Scientist: The target is a DUF952 domain-containing protein from Hymenobacter.

Target sequence: MQFYYRITEVKTWLTAQHTGFFASPDLVVTGFIHASPRHQVLTTANLYFPNESELLALEIDPVLLREAGVELELIWRGERQETFAHIFGAIPISAIRRVLELRRNAAGEFSIQTEPSG

Starting binder: MRELLERLLEDPEAVFDVLDELRRQGLSPEFIEAIFLEALGVSPEEIERLRRERGPSADERLARIREDLAIFLARGEAEANPNYPRD

A model of the two together, with the target as the first chain:
């Protein structure tokens, strides 16, 4: 089973822990939350979050998501040469397995801080 | 949901009607709270207090709702762009 990752700010994750649900701006604008496969996390962070210095990647289990009644669709993106996920609803925190910390290095690019094996 | 929230860009006082409508649609209180905190920077409970008892800074609070919402929607638009702005 492949996990998918939602990049977010620390503040948004804290709100989700309080309410039990993660909601991001794309959910409101497009009707779904964008999520990336593991090896696209840093590329997506650098592409969509150019002004942030600290981010989180929420590791989402598609099985737990579906059990909570939230639909996930897999979408091939030719320009990225990768399959991404669209999540059609707020994500219950019970579907989020763990949180990876992302911080910019000296070159200005994000790197993952919580798992140095990489 | 987007159209309902967009009313607040023109008239932040519509937030009371927006909250009432979301509840009428049957959305869970927890989901509504998540949206309000993320998009507007205020909780539904705080909105109910503003409805009942307008304090001296109510206009400032309502104006901040507009500012927070504008930023939130702009972030959503950026994430919706599959060819993130390079043209």
């Amino acid at each position: 089973m492949q996990f998918y990752y939602r990049i977010t700010e620390v503040k948004t994750w804290l709100t989700a822990q309080h309410t039990g649900f993660f909601a991001s701006p794309d959910l409101v604008v497009t009707g779904f939350i964008h999520a990336s496969p593991r090896h696209q996390v840093l590329t997506t962070a650098n592409l969509y979050f150019p002004n942030e210095s600290e981010l989180l990647a929420l590791e989402i289990d598609p099985v737990l998501l579906r059990e909570a009644g939230v639909e996930l669709e897999l979408i091939w993106r030719g320009e990225r040469q990768e399959t991404f996920a669209h999540i059609f609803g707020a994500i219950p925190i019970s579907a989020i397995r763990r949180v990876l910390e992302l911080r910019r290095n000296a070159a200005g690019e994000f790197s993952i801080q919580t798992e140095p094996s990489g | 949901m987007r159209e309902l929230l967009e009313r607040l860009l023109e008239d932040p006082e519509a937030v009371f009607d927006v909250l009432d409508e979301l509840r009428r649609q049957g959305l869970s209180p927890e989901f509504i709270e998540a949206i309000f905190l993320e998009a507007l920077g205020v909780s539904p409970e705080e909105i109910e207090r503003l409805r009942r008892e307008r304090g001296p800074s109510a206009d400032e609070r309502l104006a901040r709702i507009r500012e927070d919402l504008a930023i939130f929607l702009a972030r959503g638009e950026a994430e919706a762009n599959p060819n993130y702005p390079r043209d």

Colleague: All structures and binding outcomes here are predictions from modeled interfaces, not measurements.

Scientist: What does E77I+A78P+A80V do in the binder's helix 5?

Colleague: It is computed to be strongly unfavorable. E77 rests against target V29, while A78 and A80 only graze the target. The new design has no reliable pose, so its contacts are unknown. Proline may disrupt the helix, and the other two β-branched residues suit helices poorly, but no swap is isolated.

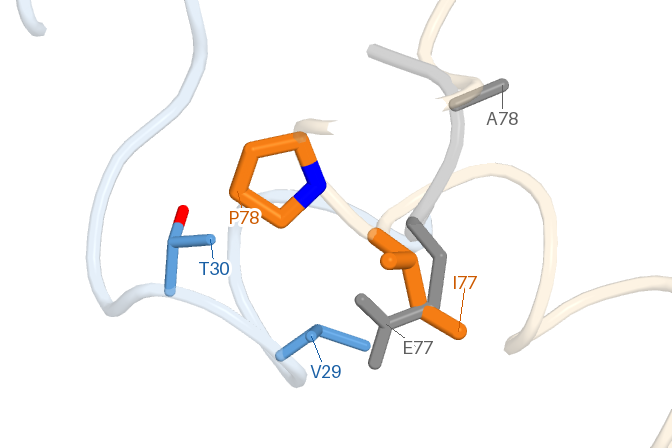
E77I and A78P near target V29 and T30, with old side chains gray, new ones orange and target residues blue. The close-ups each come from a single predicted structure, whose polar contacts are dashed; the text follows the consensus of the predictions, so the two can differ.

Scientist: And I35S+F72L+Y84F?

Colleague: That is computed to be highly unfavorable too, with no dependable placement. Binder F72, in helix 5, lies across target S24, P25 and V28, whereas I35 in helix 3 and Y84 in the tail loop make only glancing contact. Losing the broad aromatic ring at 72 is a plausible cause, though unproven.

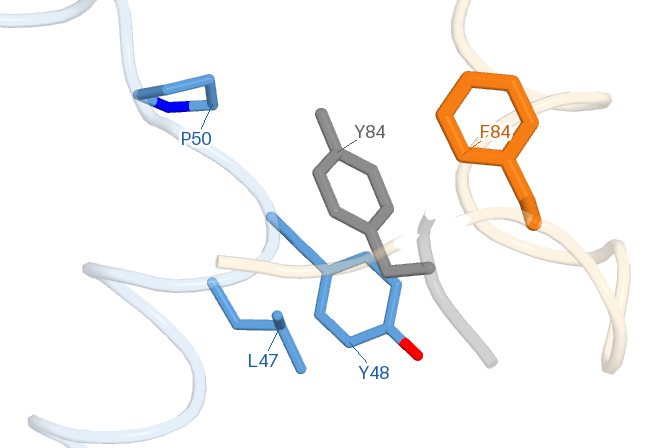
Y84F near target L47, Y48 and P50, with the variant laid onto the earlier pose.

Scientist: What about E79S alone, in helix 5?

Colleague: This single swap is computed to be very unfavorable. Binder E79 forms a salt bridge with target R6 and leans on D26, despite their like charges. With serine, the binding arrangement becomes uncertain. I infer that it is too short to fill the space glutamate occupies, though it also removes the charge.

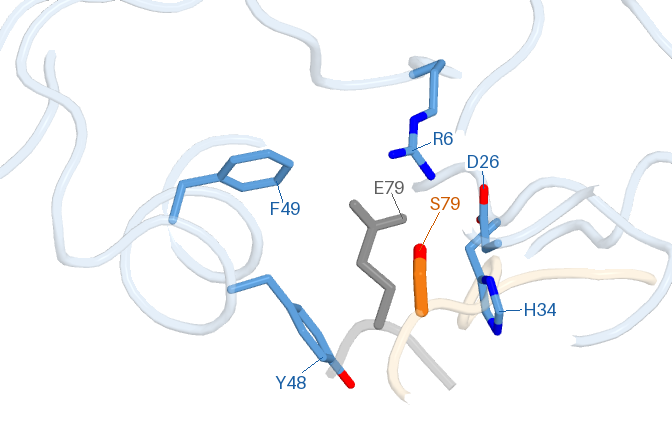
E79S near target R6, D26 and H34, with the variant laid onto the earlier pose.

Scientist: How does E30I+E77K+E79G fare?

Colleague: It comes out strongly unfavorable in the computation, and no pose can be trusted. Originally, E30 in binder helix 3 touches target F21, and E77 touches V29. Glycine at 79 removes the side chain that reaches R6 and D26. That fits the serine result, although the other swaps may contribute.

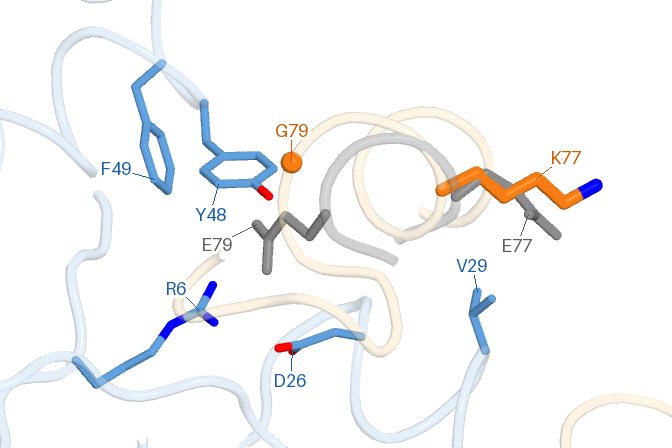
E79G and E77K near target R6, D26 and V29, with the variant laid onto the earlier pose.

Scientist: Suppose we take M1V+L5F+N83L, near the binder's two ends.

Colleague: The computed effect is unfavorable by a wide margin. M1 and helix 1's L5 both sit against target V28. Phenylalanine keeps that contact, but the shorter valine hardly reaches. In the tail, N83 brushes target E79, and leucine finds no consistent partner. Binder E33 also loses its hydrogen bond to target H18. These modest changes don't fully explain so large a drop.

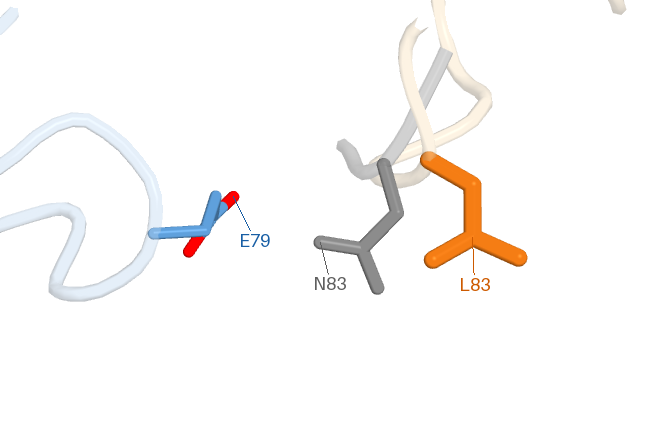
N83L near the target's E79.

Scientist: What happens with R2T+R75M+E79Q?

Colleague: It is computed to be markedly unfavorable, without a credible pose. Binder R2, in helix 1, lies along target V28 and V29 and hydrogen-bonds to the V29 backbone. In helix 5, R75 pairs with target E9 and E79 with R6. All three charges go, and threonine lacks arginine's reach, so the cause can't be singled out.

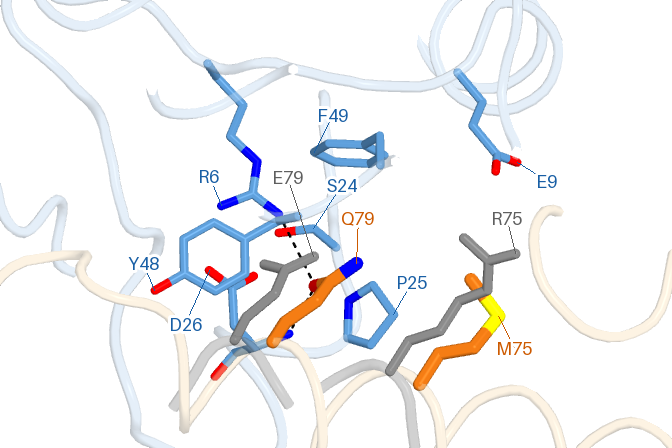
E79Q and R75M near target R6, E9, P25 and D26.

Scientist: And I35Y+N83R+Y84L?

Colleague: The computation rates it highly unfavorable and cannot place the binder with confidence. Binder I35 only skims target A23 and V28, while N83 and Y84 skim target E79 and Y48. Such light contacts don't explain the result, though a bulky tyrosine might crowd helix 3. The starting design remains the running best.

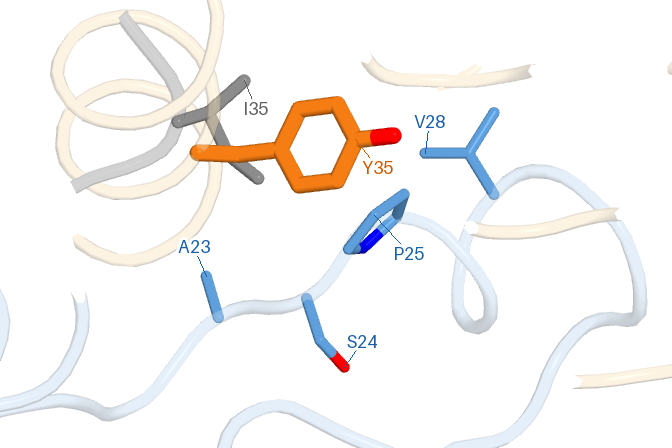
I35Y near target A23, S24, P25 and V28.

Scientist: What does E30G do by itself?

Colleague: It is computed to be favorable and becomes the running best. Glutamate rests on target F21, while glycine only brushes T19 and F21. However, binder A34, one turn along helix 3, now meets F21. Removing a charged side chain from beside that nonpolar ring probably lets the helix settle more snugly.

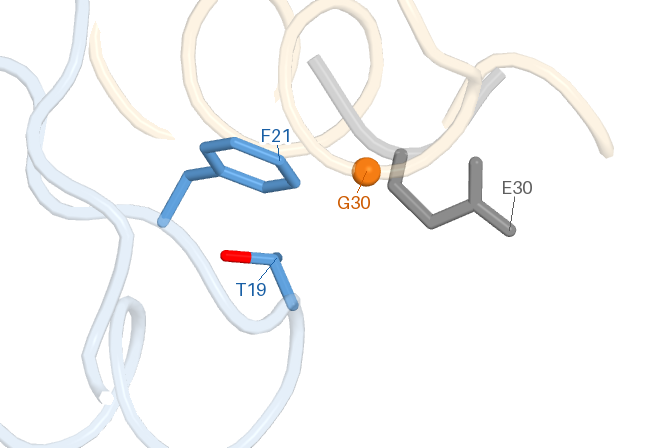
E30G beside target T19 and F21.

Scientist: On that background, what about R86P in the tail?

Colleague: Its computed effect is about neutral, so it isn't kept. Arginine grazes target H34 and R77, proline has no lasting contact, and binder Y84 slips off target Y48. Those tail contacts seem to contribute little here.

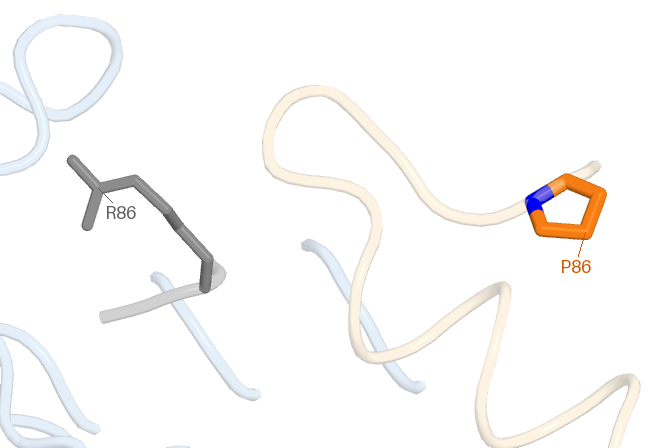
R86P, with the old binder laid onto the new pose and no target residue close enough to draw.

Scientist: And R2K in helix 1?

Colleague: That is also computed to be essentially neutral, and the running best stands. Lysine still lies along target V28 and V29 but lacks the hydrogen bond to the V29 backbone. The bond therefore looks dispensable, at least when a long, positive side chain still covers the valines.

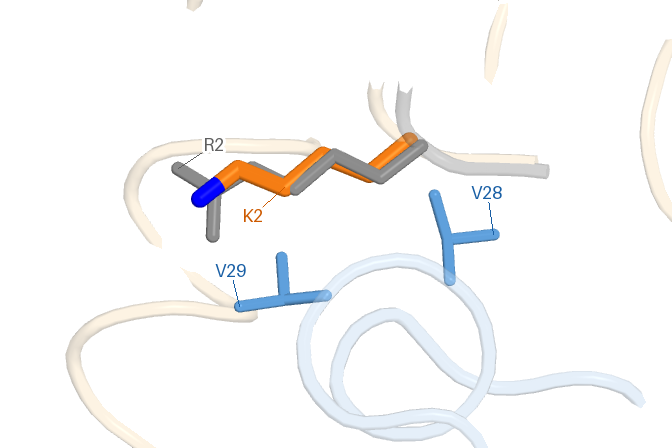
R2K beside target V28 and V29.

Scientist: How about E33A+R75K+E79M?

Colleague: The combination is computed to be favorable, and all three swaps carry forward. In helix 3, alanine keeps E33's contact with target T19 but gives up the hydrogen bond to H18. K75 touches target P25, as arginine does in the E30G design. M79 loses the R6 salt bridge and a hydrogen bond to the D26 backbone, but lies against P25 and D26. Binder I35 also gains contact with target A23.

So the salt bridge isn't essential in this setting. Methionine may fill the space serine cannot while removing the repulsion from D26, though the credit belongs to the set.

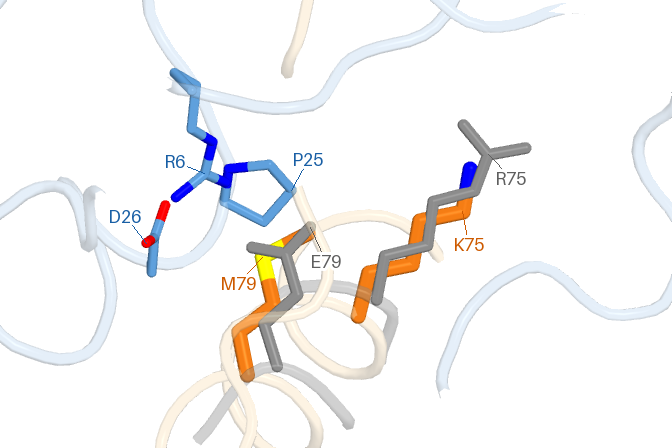
E79M and R75K near target R6, P25 and D26.

Scientist: What comes of M1I+R2L+F72G?

Colleague: A strongly unfavorable change is computed. L2 still covers target V28 and V29, though without the hydrogen bond. I1 loses hold of V28, and G72 only grazes P25 where phenylalanine spans S24, P25 and V28. Elsewhere, binder E38 gains target A23, but S28, F31 and I35 lose F21, L27 and A23 respectively. Removing the ring may leave a gap that unsettles the wider interface.

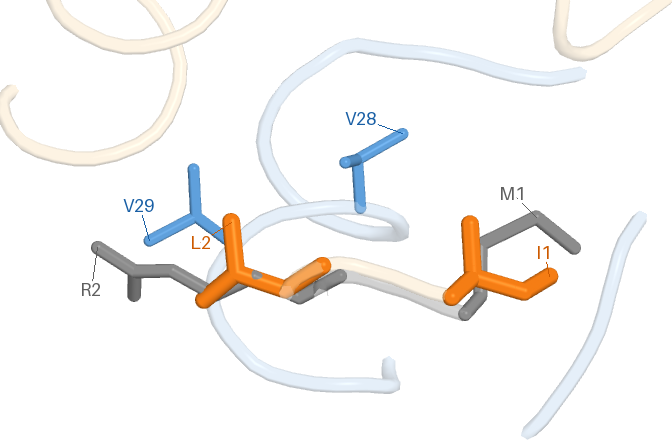
R2L and M1I near target V28 and V29.

Scientist: And F72L+N83E+Y84L?

Colleague: This design is computed to be very unfavorable, and its pose shifts. In the tail, E83 gains a salt bridge with target R77, and the backbones of E83 and L84 hydrogen-bond to Y48, replacing Y84's packing. Binder I35 and E38 gain contacts too. But L72 meets target P25 and V29, leaving S24 and V28, while binder M1 and R2 come off the valines. The new polar contacts apparently can't make up for that lost coverage.

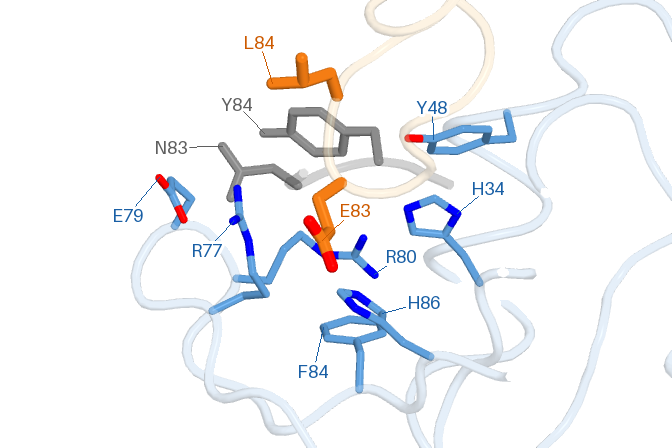
N83E and Y84L near target H34, Y48 and R77.

Scientist: What about F31L+A34G+K75D?

Colleague: It is computed to be sharply unfavorable, with no well-defined pose. In helix 3, F31 contacts target F21, L27 and A90, and A34 touches F21. Both swaps shrink that nonpolar surface. Aspartate at 75 replaces a lysine resting on target P25 and may bring negative charge near D26. Any of these could matter.

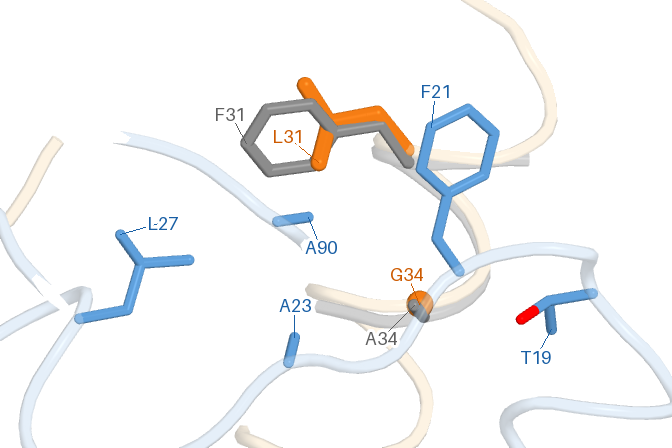
F31L and A34G near target F21, L27 and A90, with the variant laid onto the earlier pose.

Scientist: How does E38K+M79L+P82V come out?

Colleague: Strongly unfavorable, by computation, and the placement is unresolved. E38, in helix 3, hydrogen-bonds to target T12 and T15, and lysine cannot accept hydrogen bonds as glutamate does. Branched leucine may also fit P25 and D26 less well than flexible methionine, while P82 in the tail just brushes target R77. The effects can't be separated.

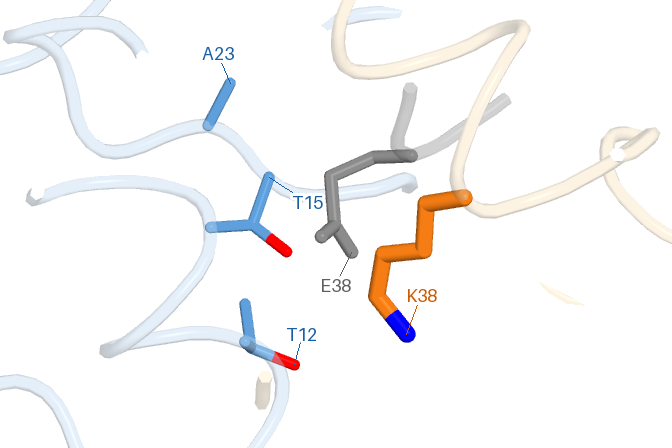
E38K near target T12, T15 and A23.

Scientist: And R2K+S28P+F31Y?

Colleague: These swaps are computed to be favorable, giving a new running best. K2 again covers the target's valines without the hydrogen bond. Proline keeps S28's contact with target F21 and may stiffen the loop before helix 3. Y31 retains F21 and A90, trades L27 for G89, and hydrogen-bonds to the A90 backbone. Binder E38 loses some packing against target T15.

Since R2K alone is about neutral on an earlier background, the gain probably comes from 28, 31 or both. Tyrosine seems well suited because it keeps the ring and offers a hydroxyl to the target's loop.

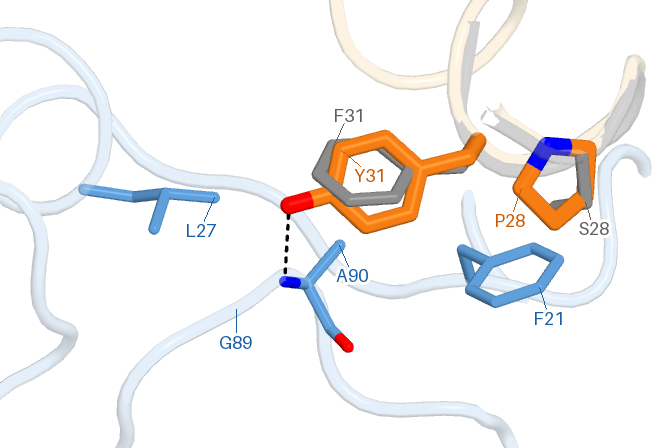
F31Y and S28P near target F21, L27, G89 and A90.

Scientist: What does M1Y+G30Y+A34H do?

Colleague: The set is computed to be heavily unfavorable and yields no convincing pose. Binder M1 touches target V28, while G30 and A34 face T19 and F21 with little or no side chain. Rings at 30 and 34 probably crowd that close approach, though the swap at 1 may contribute.

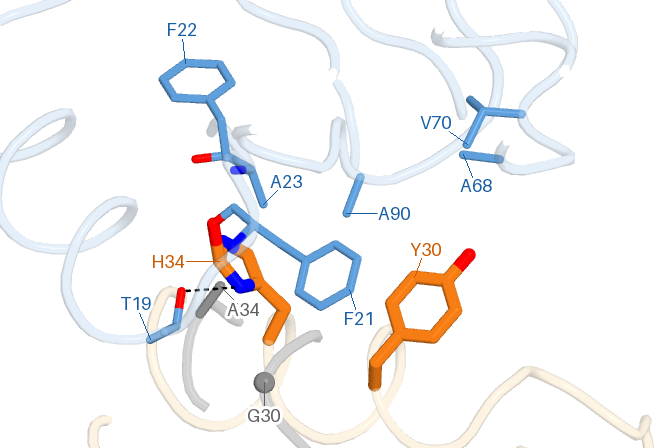
A34H and G30Y near target T19, F21 and A23.

Scientist: Which design is best overall?

Colleague: The one carrying R2K+S28P+E30G+F31Y+E33A+R75K+E79M. It is computed to be far more favorable than the start, with a confidently predicted interface.

Its sequence is: MKELLERLLEDPEAVFDVLDELRRQGLPPGYIAAIFLEALGVSPEEIERLRRERGPSADERLARIREDLAIFLAKGEAMANPNYPRD

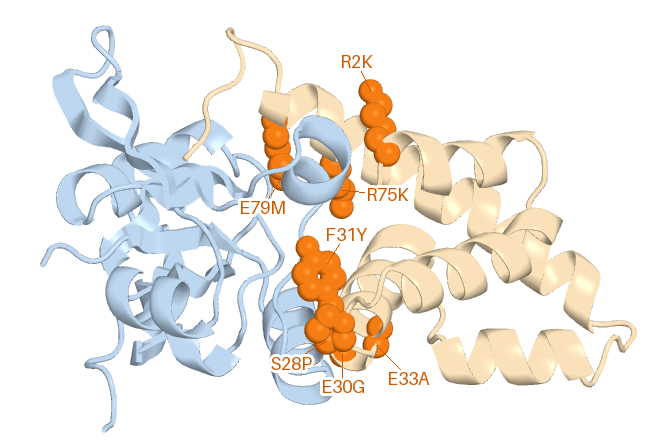
The final complex, with the target pale blue, the binder pale orange and side chains that differ from the start as orange spheres.

Scientist: So what does this target want from a binder?

Colleague: The predictions favor close packing over two regions. Around target T19 and F21, they favor small binder residues, G30, A33 and A34, flanked by P28 and by Y31 bonding to the A90 backbone. Farther along helix 3, L37 touches target T15, and E38 hydrogen-bonds to T12 and T15.

Across target S24 to V29, they favor aromatic F72, a long, uncharged M79 and the carbon chain of K75, with M1, K2, L5 and E77 covering the valines. Arginine or lysine serves at 2. The tail reaches target H34, S36 and Y48 but seems secondary.

The predictions argue against a very short side chain at 79, bulky rings at 30 and 34, shrinking the aromatics at 31 and 72, reversing the charge at 38 or 75, and trading coverage of V28 for polar tail contacts. Only E30G and E79S show their benefit or cost in isolation, so most of these preferences are inferences from combined swaps.